# Designing a minibinder against an RHS repeat protein from Listeria monocytogenes

The site on this Listeria monocytogenes RHS repeat protein poses a problem of mixed chemistry. Its strands expose aromatic and aliphatic side chains, interspersed with charged groups and bordered by loops rich in aspartate. A binder must cover the nonpolar surface while giving partners to the polar groups it shields from water. The starting point is a helical minibinder of 88 residues.

Target sequence: KYTYDSNDDVKTATSKDGTSKFTYNKFGDVLSAKDATGETLKYEYDTIGRKTALIYPDNTRVSYRYSDANLLTDVIESDGK

Starting binder: SRREMYRRLARAIIRALVYRLLAAARLRNPRKRERRIRKALRFLADIAREGGISPEEVRRIFEEEGRDMGASPEVVEELIRRAEEAIR

Structure prediction before any mutation:
């Protein structure tokens, strides 16, 4: 079961496991995803739309870096693990 | 755990992306259609790899959503093949 925002992107999704909620930037990239427990993942993007960060509910950050050839070169966790 | 939480949310994000892919396949402008499909497939593959979501589970999600949306089996299968290729 789904509800949609004014741009026809999925706003909520309801299953037997509960409801998930999503937000998007103006380019349609996923900015946040919240699960039924209320935990939220957040994403950041560069100006050409590549994912540059994943942010966990505790604000721990995973950063992504890319080469000029658009290849993922680095994944860096803020907690050093 | 963080991994279990991410896997659960990754699955939910993939379902939303599958919907977007199936909706994009209905666009009549071929350049706009392909651009949106490629962008969504790239993100879907990225999320599936990070979340440990197998190509088999991705296939099931496409089949379920395709059935619910009334998408042609040919379109669904083509998108599945592209998604499996992108995950690799």
């Amino acid at each position: 079961k789904y509800t949609y925002d004014s741009n026809d992107d999925v706003k909520t999704a309801t299953s037997k496991d509960g409801t998930s909620k999503f937000t998007y930037n103006k380019f349609g990239d996923v900015l946040s995803a919240k699960d039924a427990t209320g935990e939220t993942l957040k994403y950041e993007y560069d100006t050409i739309g590549r994912k540059t960060a994943l942010i966990y509910p505790d604000n721990t950050r995973v950063s992504y870096r890319y080469s000029d050839a658009n290849l993922l070169t680095d994944v860096i966790e803020s907690d050093g693990k | 755990s963080r991994r279990e939480m991410y896997r659960r949310l990754a699955r939910a994000i993939i379902r939303a992306l599958v919907y977007r892919l199936l909706a994009a396949a209905r666009l009549r402008n071929p350049r706009k259609r392909e651009r949106r499909i490629r962008k969504a497939l790239r993100f879907l593959a990225d999320i599936a790899r990070e979340g440990g979501i197998s190509p088999e589970e991705v296939r099931r999600i496409f089949e379920e959503e395709g059935r619910d949306m009334g998408a042609s089996p040919e379109v669904v299968e083509e998108l599945i093949r592209r998604a499996e290729e992108a995950i690799r």

All structures and outcomes here are computed, and none has been checked by experiment. Each candidate mutates the incumbent, the best design so far, and is compared with it.

## 1. F43Y

The calculation disfavors F43Y. In helix 2, the binder's Phe43 rests against the target's Val30, Tyr43 and Tyr45. Tyrosine adds only a hydroxyl, yet the candidate has no reliable binding pose. The hydroxyl may lack room or a partner at the ring's tip. The starting design remains the incumbent.

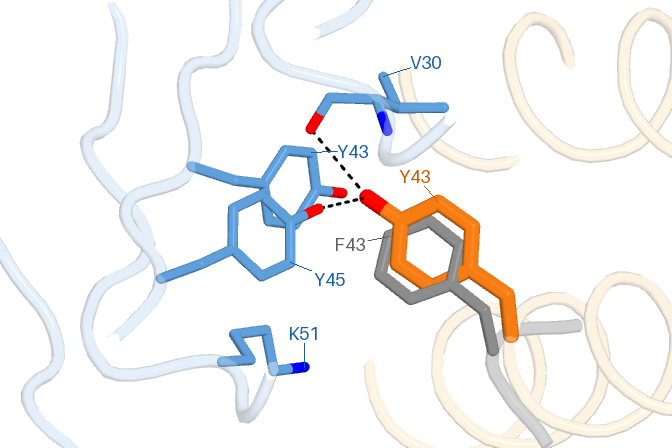
F43Y beside target Val30, Tyr43, Tyr45 and Lys51, with the old side chain gray, the new one orange and target residues blue. Here and below, any dashes link polar atoms that lie close in one sampled model; a bond that most other predictions lack is treated as absent in the text.

## 2. M5Q

M5Q leaves the modelled interaction about unchanged. The binder's Met5, in helix 1, lies against target Glu39, Leu41, Tyr56 and Pro57. Glutamine gives up Leu41 and Tyr56 but hydrogen-bonds to Glu39. Nearby, binder Arg8 gains a hydrogen bond to target Thr37, and binder Leu9 reaches Pro57. These exchanges appear to cancel, and the mutation is not kept.

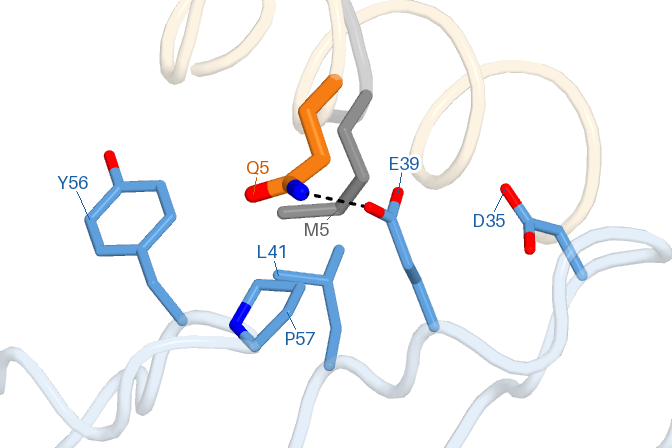
M5Q with target Asp35, Glu39, Leu41, Tyr56 and Pro57.

## 3. R20M

R20M brings a large predicted loss. Arg20, in binder helix 1, forms a salt bridge with target Asp9 and a hydrogen bond to the backbone of target Gly28. Methionine can supply neither, and no dependable pose emerges. These loops probably need a charged hydrogen-bond donor, so arginine stays.

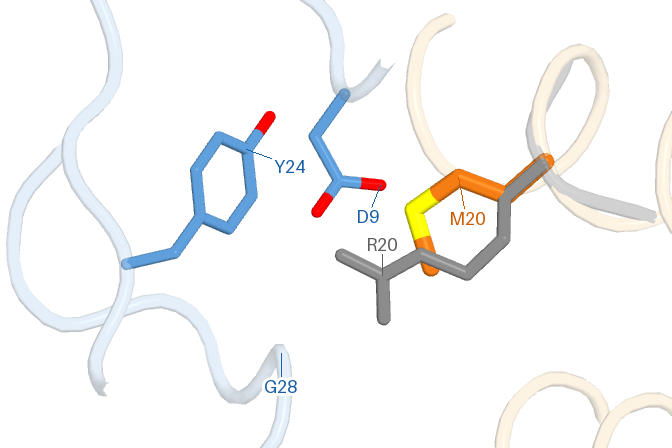
R20M laid onto the earlier pose, with target Asp9, Tyr24 and Gly28.

## 4. R8L + I13F

With R8L + I13F, the modelled interaction gets much weaker. In helix 1, binder Arg8 pairs with target Asp35 and Glu39, while binder Ile13 contacts target Ala33 and Tyr43. Leucine removes the charge, and phenylalanine may crowd the interface. The candidate's placement is uncertain, and either mutation could be responsible. Both are discarded.

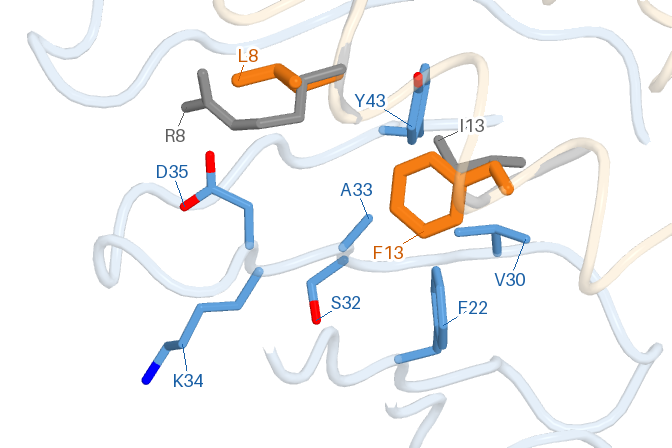
R8L + I13F laid onto the earlier pose, with target Phe22, Val30, Ala33, Asp35 and Tyr43.

## 5. Y19E + K39F

Y19E + K39F is strongly disfavored by the calculation. The binder's Tyr19, in helix 1, covers target Tyr4 and Val10. Its Lys39, in helix 2, bonds to the backbone of target Phe27 and pairs with target Asp29. The mutations put a charge on a nonpolar patch and a ring beside an acidic loop. Either mismatch could explain why no convincing pose is found, and neither mutation is retained.

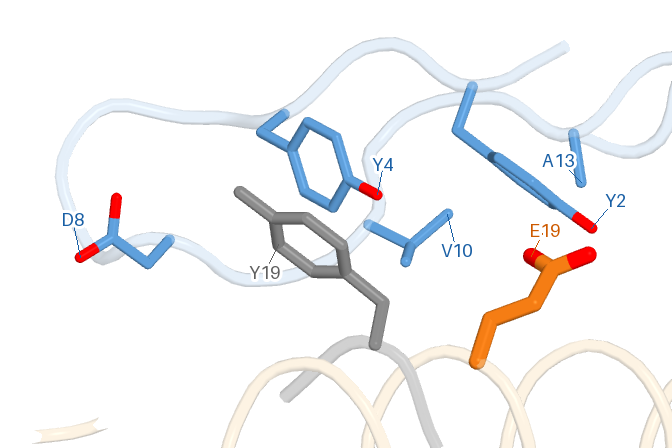
Y19E with target Tyr2, Tyr4, Asp8, Val10 and Ala13.

## 6. R8K + F43Y

A large predicted loss follows R8K + F43Y, and the pair is dropped. Lysine preserves the binder's charge opposite target Asp35 and Glu39, but lacks arginine's broad guanidinium group. The complex again cannot be placed with confidence. F43Y is already disfavored alone, and the deeper loss hints at a further cost from R8K, which is not examined by itself.

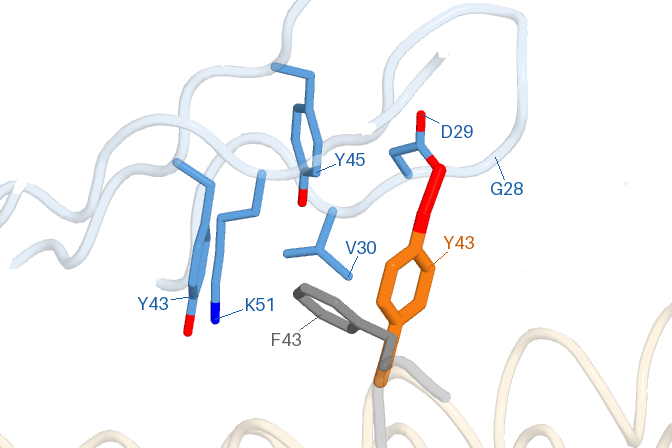
F43Y with target Gly28, Asp29, Val30, Tyr43, Tyr45 and Lys51.

## 7. M5A

M5A makes the modelled interaction stronger. Where binder Met5 spread across target Glu39, Leu41, Tyr56 and Pro57, alanine only grazes Glu39 and Pro57. Binder Arg8 gains a hydrogen bond to target Thr37, and binder Leu9 meets Pro57. Glutamine produces those same additions without a gain, so they cannot be the whole explanation. Alanine's small size and preference for helices may help. This candidate becomes the incumbent.

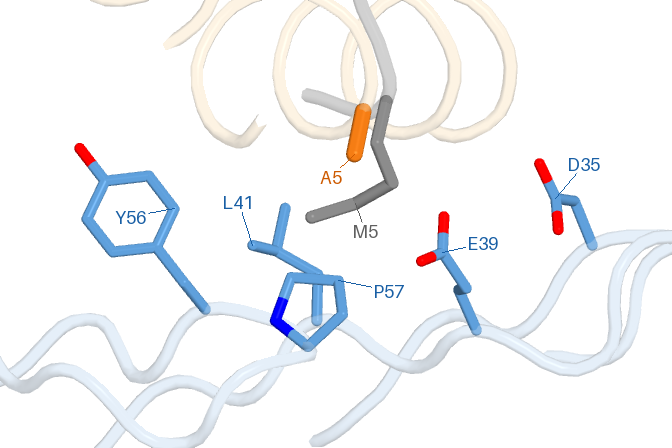
M5A with target Asp35, Glu39, Leu41, Tyr56 and Pro57.

## 8. F43Q

The calculation favors F43Q. The binder trades ring packing against target Val30, Tyr43 and Tyr45 for hydrogen bonds to the backbone of target Gly28 and Val30. A flexible amide can apparently satisfy this loop in a way that neither phenylalanine nor the rigidly held hydroxyl of tyrosine can. F43Q joins M5A in the incumbent.

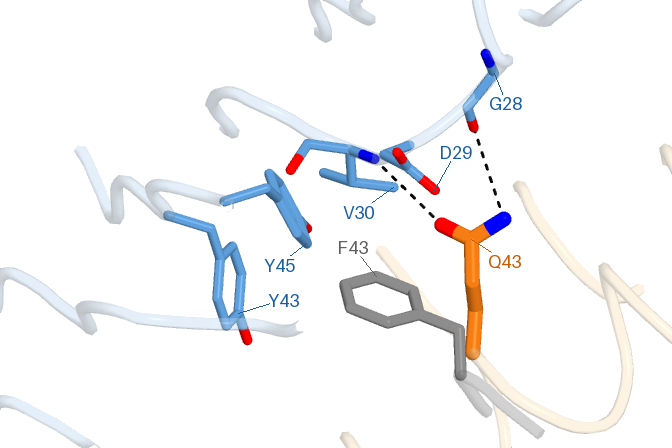
F43Q with target Gly28, Asp29, Val30, Tyr43 and Tyr45.

## 9. Y6L + Y19M

Y6L + Y19M yields a predicted gain. In helix 1, binder Leu6 keeps the tyrosine's packing against target Leu41, Leu54 and Tyr56, but loses its hydrogen bond to target Tyr43. Binder Met19 keeps target Val10 and exchanges packing and hydrogen bonding with Tyr4 for contact with Tyr2. Elsewhere, binder Gln43 settles against target Asp29, and binder Leu9 leaves target Pro57. Aliphatic side chains may fit these patches better, although the credit cannot be divided. Both mutations enter the incumbent.

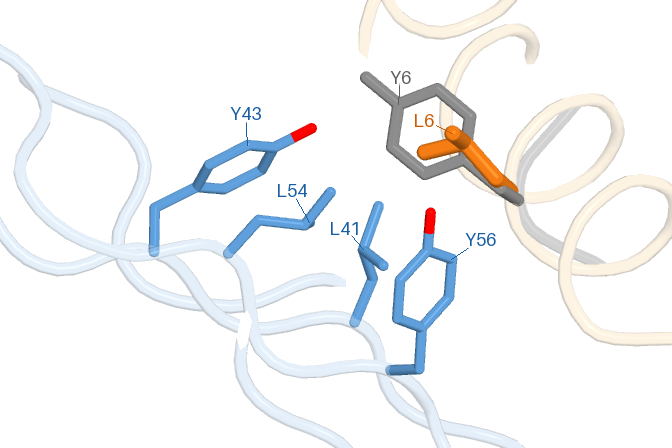
Y6L with target Leu41, Tyr43, Leu54 and Tyr56.

## 10. M19R + R20M

The modelled interaction weakens sharply with M19R + R20M. The swap preserves the binder's net charge, but removes the arginine serving target Asp9 and Gly28 and places one where methionine touched target Tyr2 and Val10. No trustworthy pose results. R20M alone causes a large predicted loss, and an arginine next door does not rescue it. The incumbent stands.

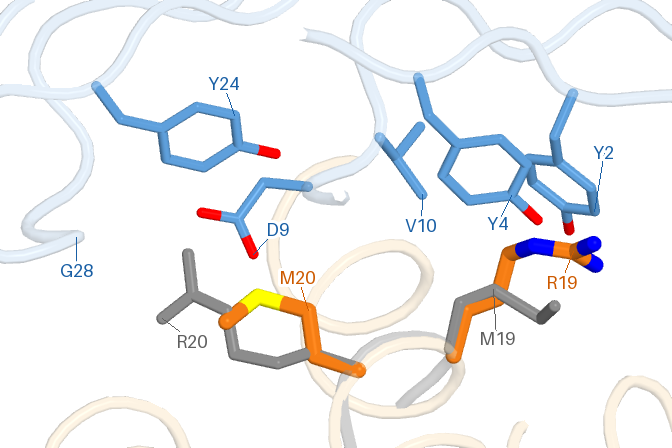
M19R + R20M laid onto the earlier pose, with target Tyr2, Tyr4, Asp9, Val10, Tyr24 and Gly28.

## 11. R15H

The calculation is essentially indifferent to R15H. Both arginine and histidine at this position in binder helix 1 merely brush target Tyr2. With so little contact, length and charge seem to matter little. The mutation is not adopted.

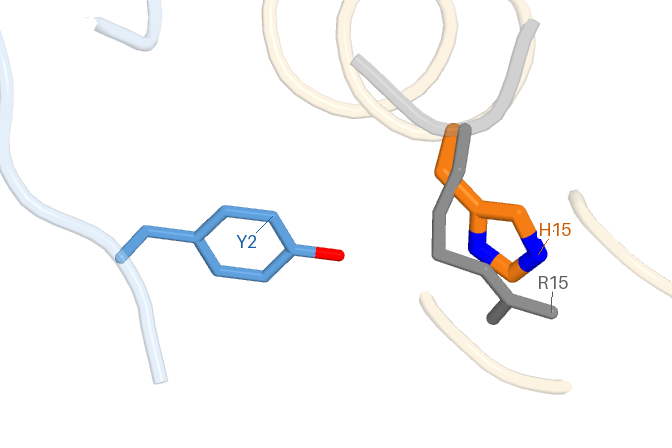
R15H with target Tyr2.

## 12. A16L

A16L produces a large predicted loss. Binder Ala16, in helix 1, sits against target Val10 and Phe22, and leucine extends to Tyr24 as well. However, binder Ile13 loses Phe22. Binder Gln43 gives up its hydrogen bond to target Gly28 and its packing on Asp29, hydrogen-bonding to Asp29 instead. The extra bulk probably displaces its neighbours, at a cost that new contacts do not repay. Alanine stays.

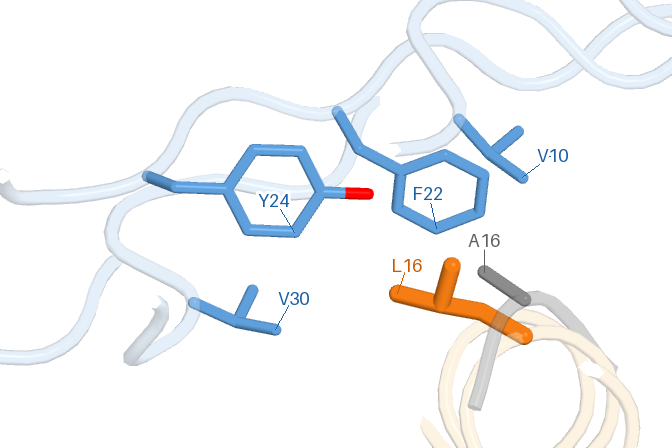
A16L with target Val10, Phe22, Tyr24 and Val30.

## 13. I13A

The calculation strongly disfavors I13A. In the incumbent, binder Ile13 nestles among target Phe22, Val30, Ala33 and Tyr43, whereas alanine scarcely reaches Tyr43. Binder Ala16 also loses target Val10. New contacts elsewhere, including binder Arg20 against target Tyr24, do not compensate. The likely cause is an unfilled hydrophobic space, and isoleucine is retained.

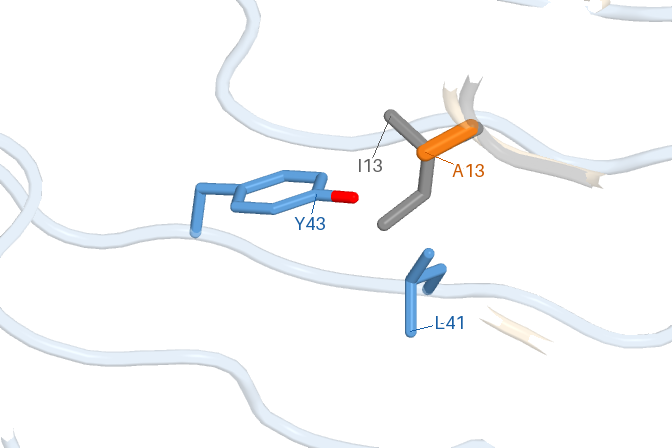
I13A with target Leu41 and Tyr43, the old binder laid onto the new pose.

## 14. Q43Y

Under Q43Y, the modelled interaction becomes far weaker. Tyrosine replaces the binder amide that bonds to the backbone of target Gly28 and Val30, and the pose becomes unreliable. As in the earlier tyrosine candidates, a hydroxyl on a bulky ring seems ill suited to this spot. Glutamine remains.

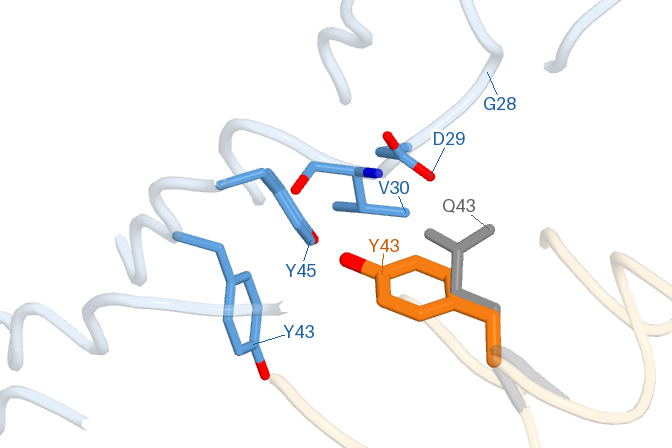
Q43Y laid onto the earlier pose, with target Gly28, Asp29, Val30, Tyr43 and Tyr45.

## 15. M19A

M19A leads to a predicted loss. Binder Met19 spans target Tyr2 and Val10, but alanine touches only Tyr2. The position appears to need enough nonpolar length to cover the valine, so methionine is kept.

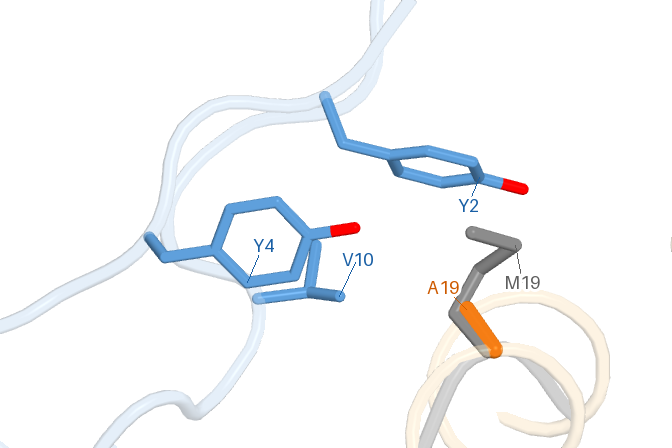
M19A with target Tyr2, Tyr4 and Val10.

## 16. L9A

L9A is heavily disfavored by the calculation. In helix 1, binder Leu9 lies against target Lys34, Asp35, Glu39 and Leu41. Even charged residues offer carbon surfaces for such packing. Alanine probably cannot fill this space, and the candidate has no well-defined pose. The incumbent is unchanged.

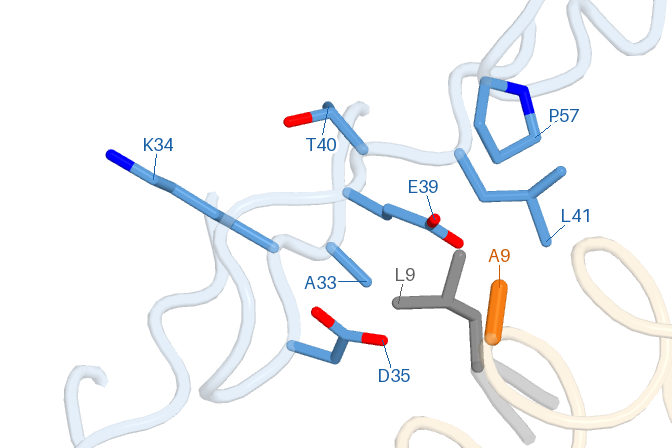
L9A with target Ala33, Lys34, Asp35, Glu39, Thr40, Leu41 and Pro57.

## What the predictions favor at this site

The best design is candidate 9, carrying M5A + Y6L + Y19M + F43Q. Its modelled interaction is much stronger than the starting design's, and its interface is predicted with confidence.

Final binder: SRREALRRLARAIIRALVMRLLAAARLRNPRKRERRIRKALRQLADIAREGGISPEEVRRIFEEEGRDMGASPEVVEELIRRAEEAIR

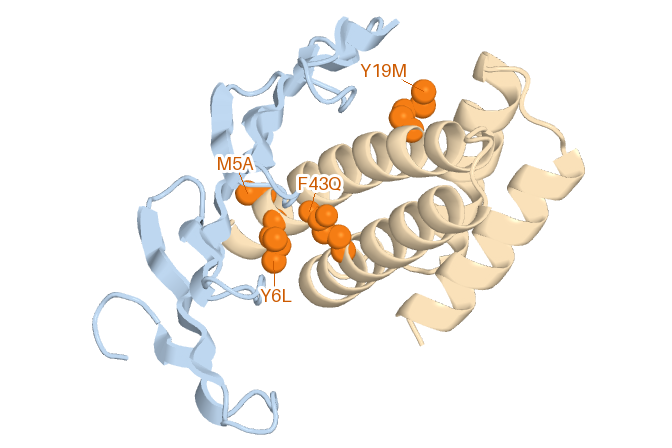
The final complex, with the target pale blue, the binder pale orange and the side chains that differ from the start as orange spheres.

The predictions favor a first helix with a nonpolar face matched in size to the target's strands. Binder Leu9 and Ile13 provide essential bulk, Ala16 stays small opposite target Val10 and Phe22, and alanine also suits binder position 5. Binder Leu6 and Met19 are favored as a pair, while position 15 tolerates histidine.

Around that face, the calculation favors precisely placed polar groups. Binder Arg20 serves target Asp9 and the Gly28 backbone, and binder Gln43 bonds to the backbone of the same glycine and of Val30. Binder Arg8 complements target Asp35 and Glu39, though it is mutated only in combinations. The final model also pairs binder Arg2 with target Asp58, and binder Asp46 and Glu50 with target Lys51, contacts that no candidate probes.

In the binder, the predictions argue against shrinking positions 9, 13 or 19 to alanine, enlarging position 16, replacing Arg20 with a nonpolar residue, or putting tyrosine at position 43.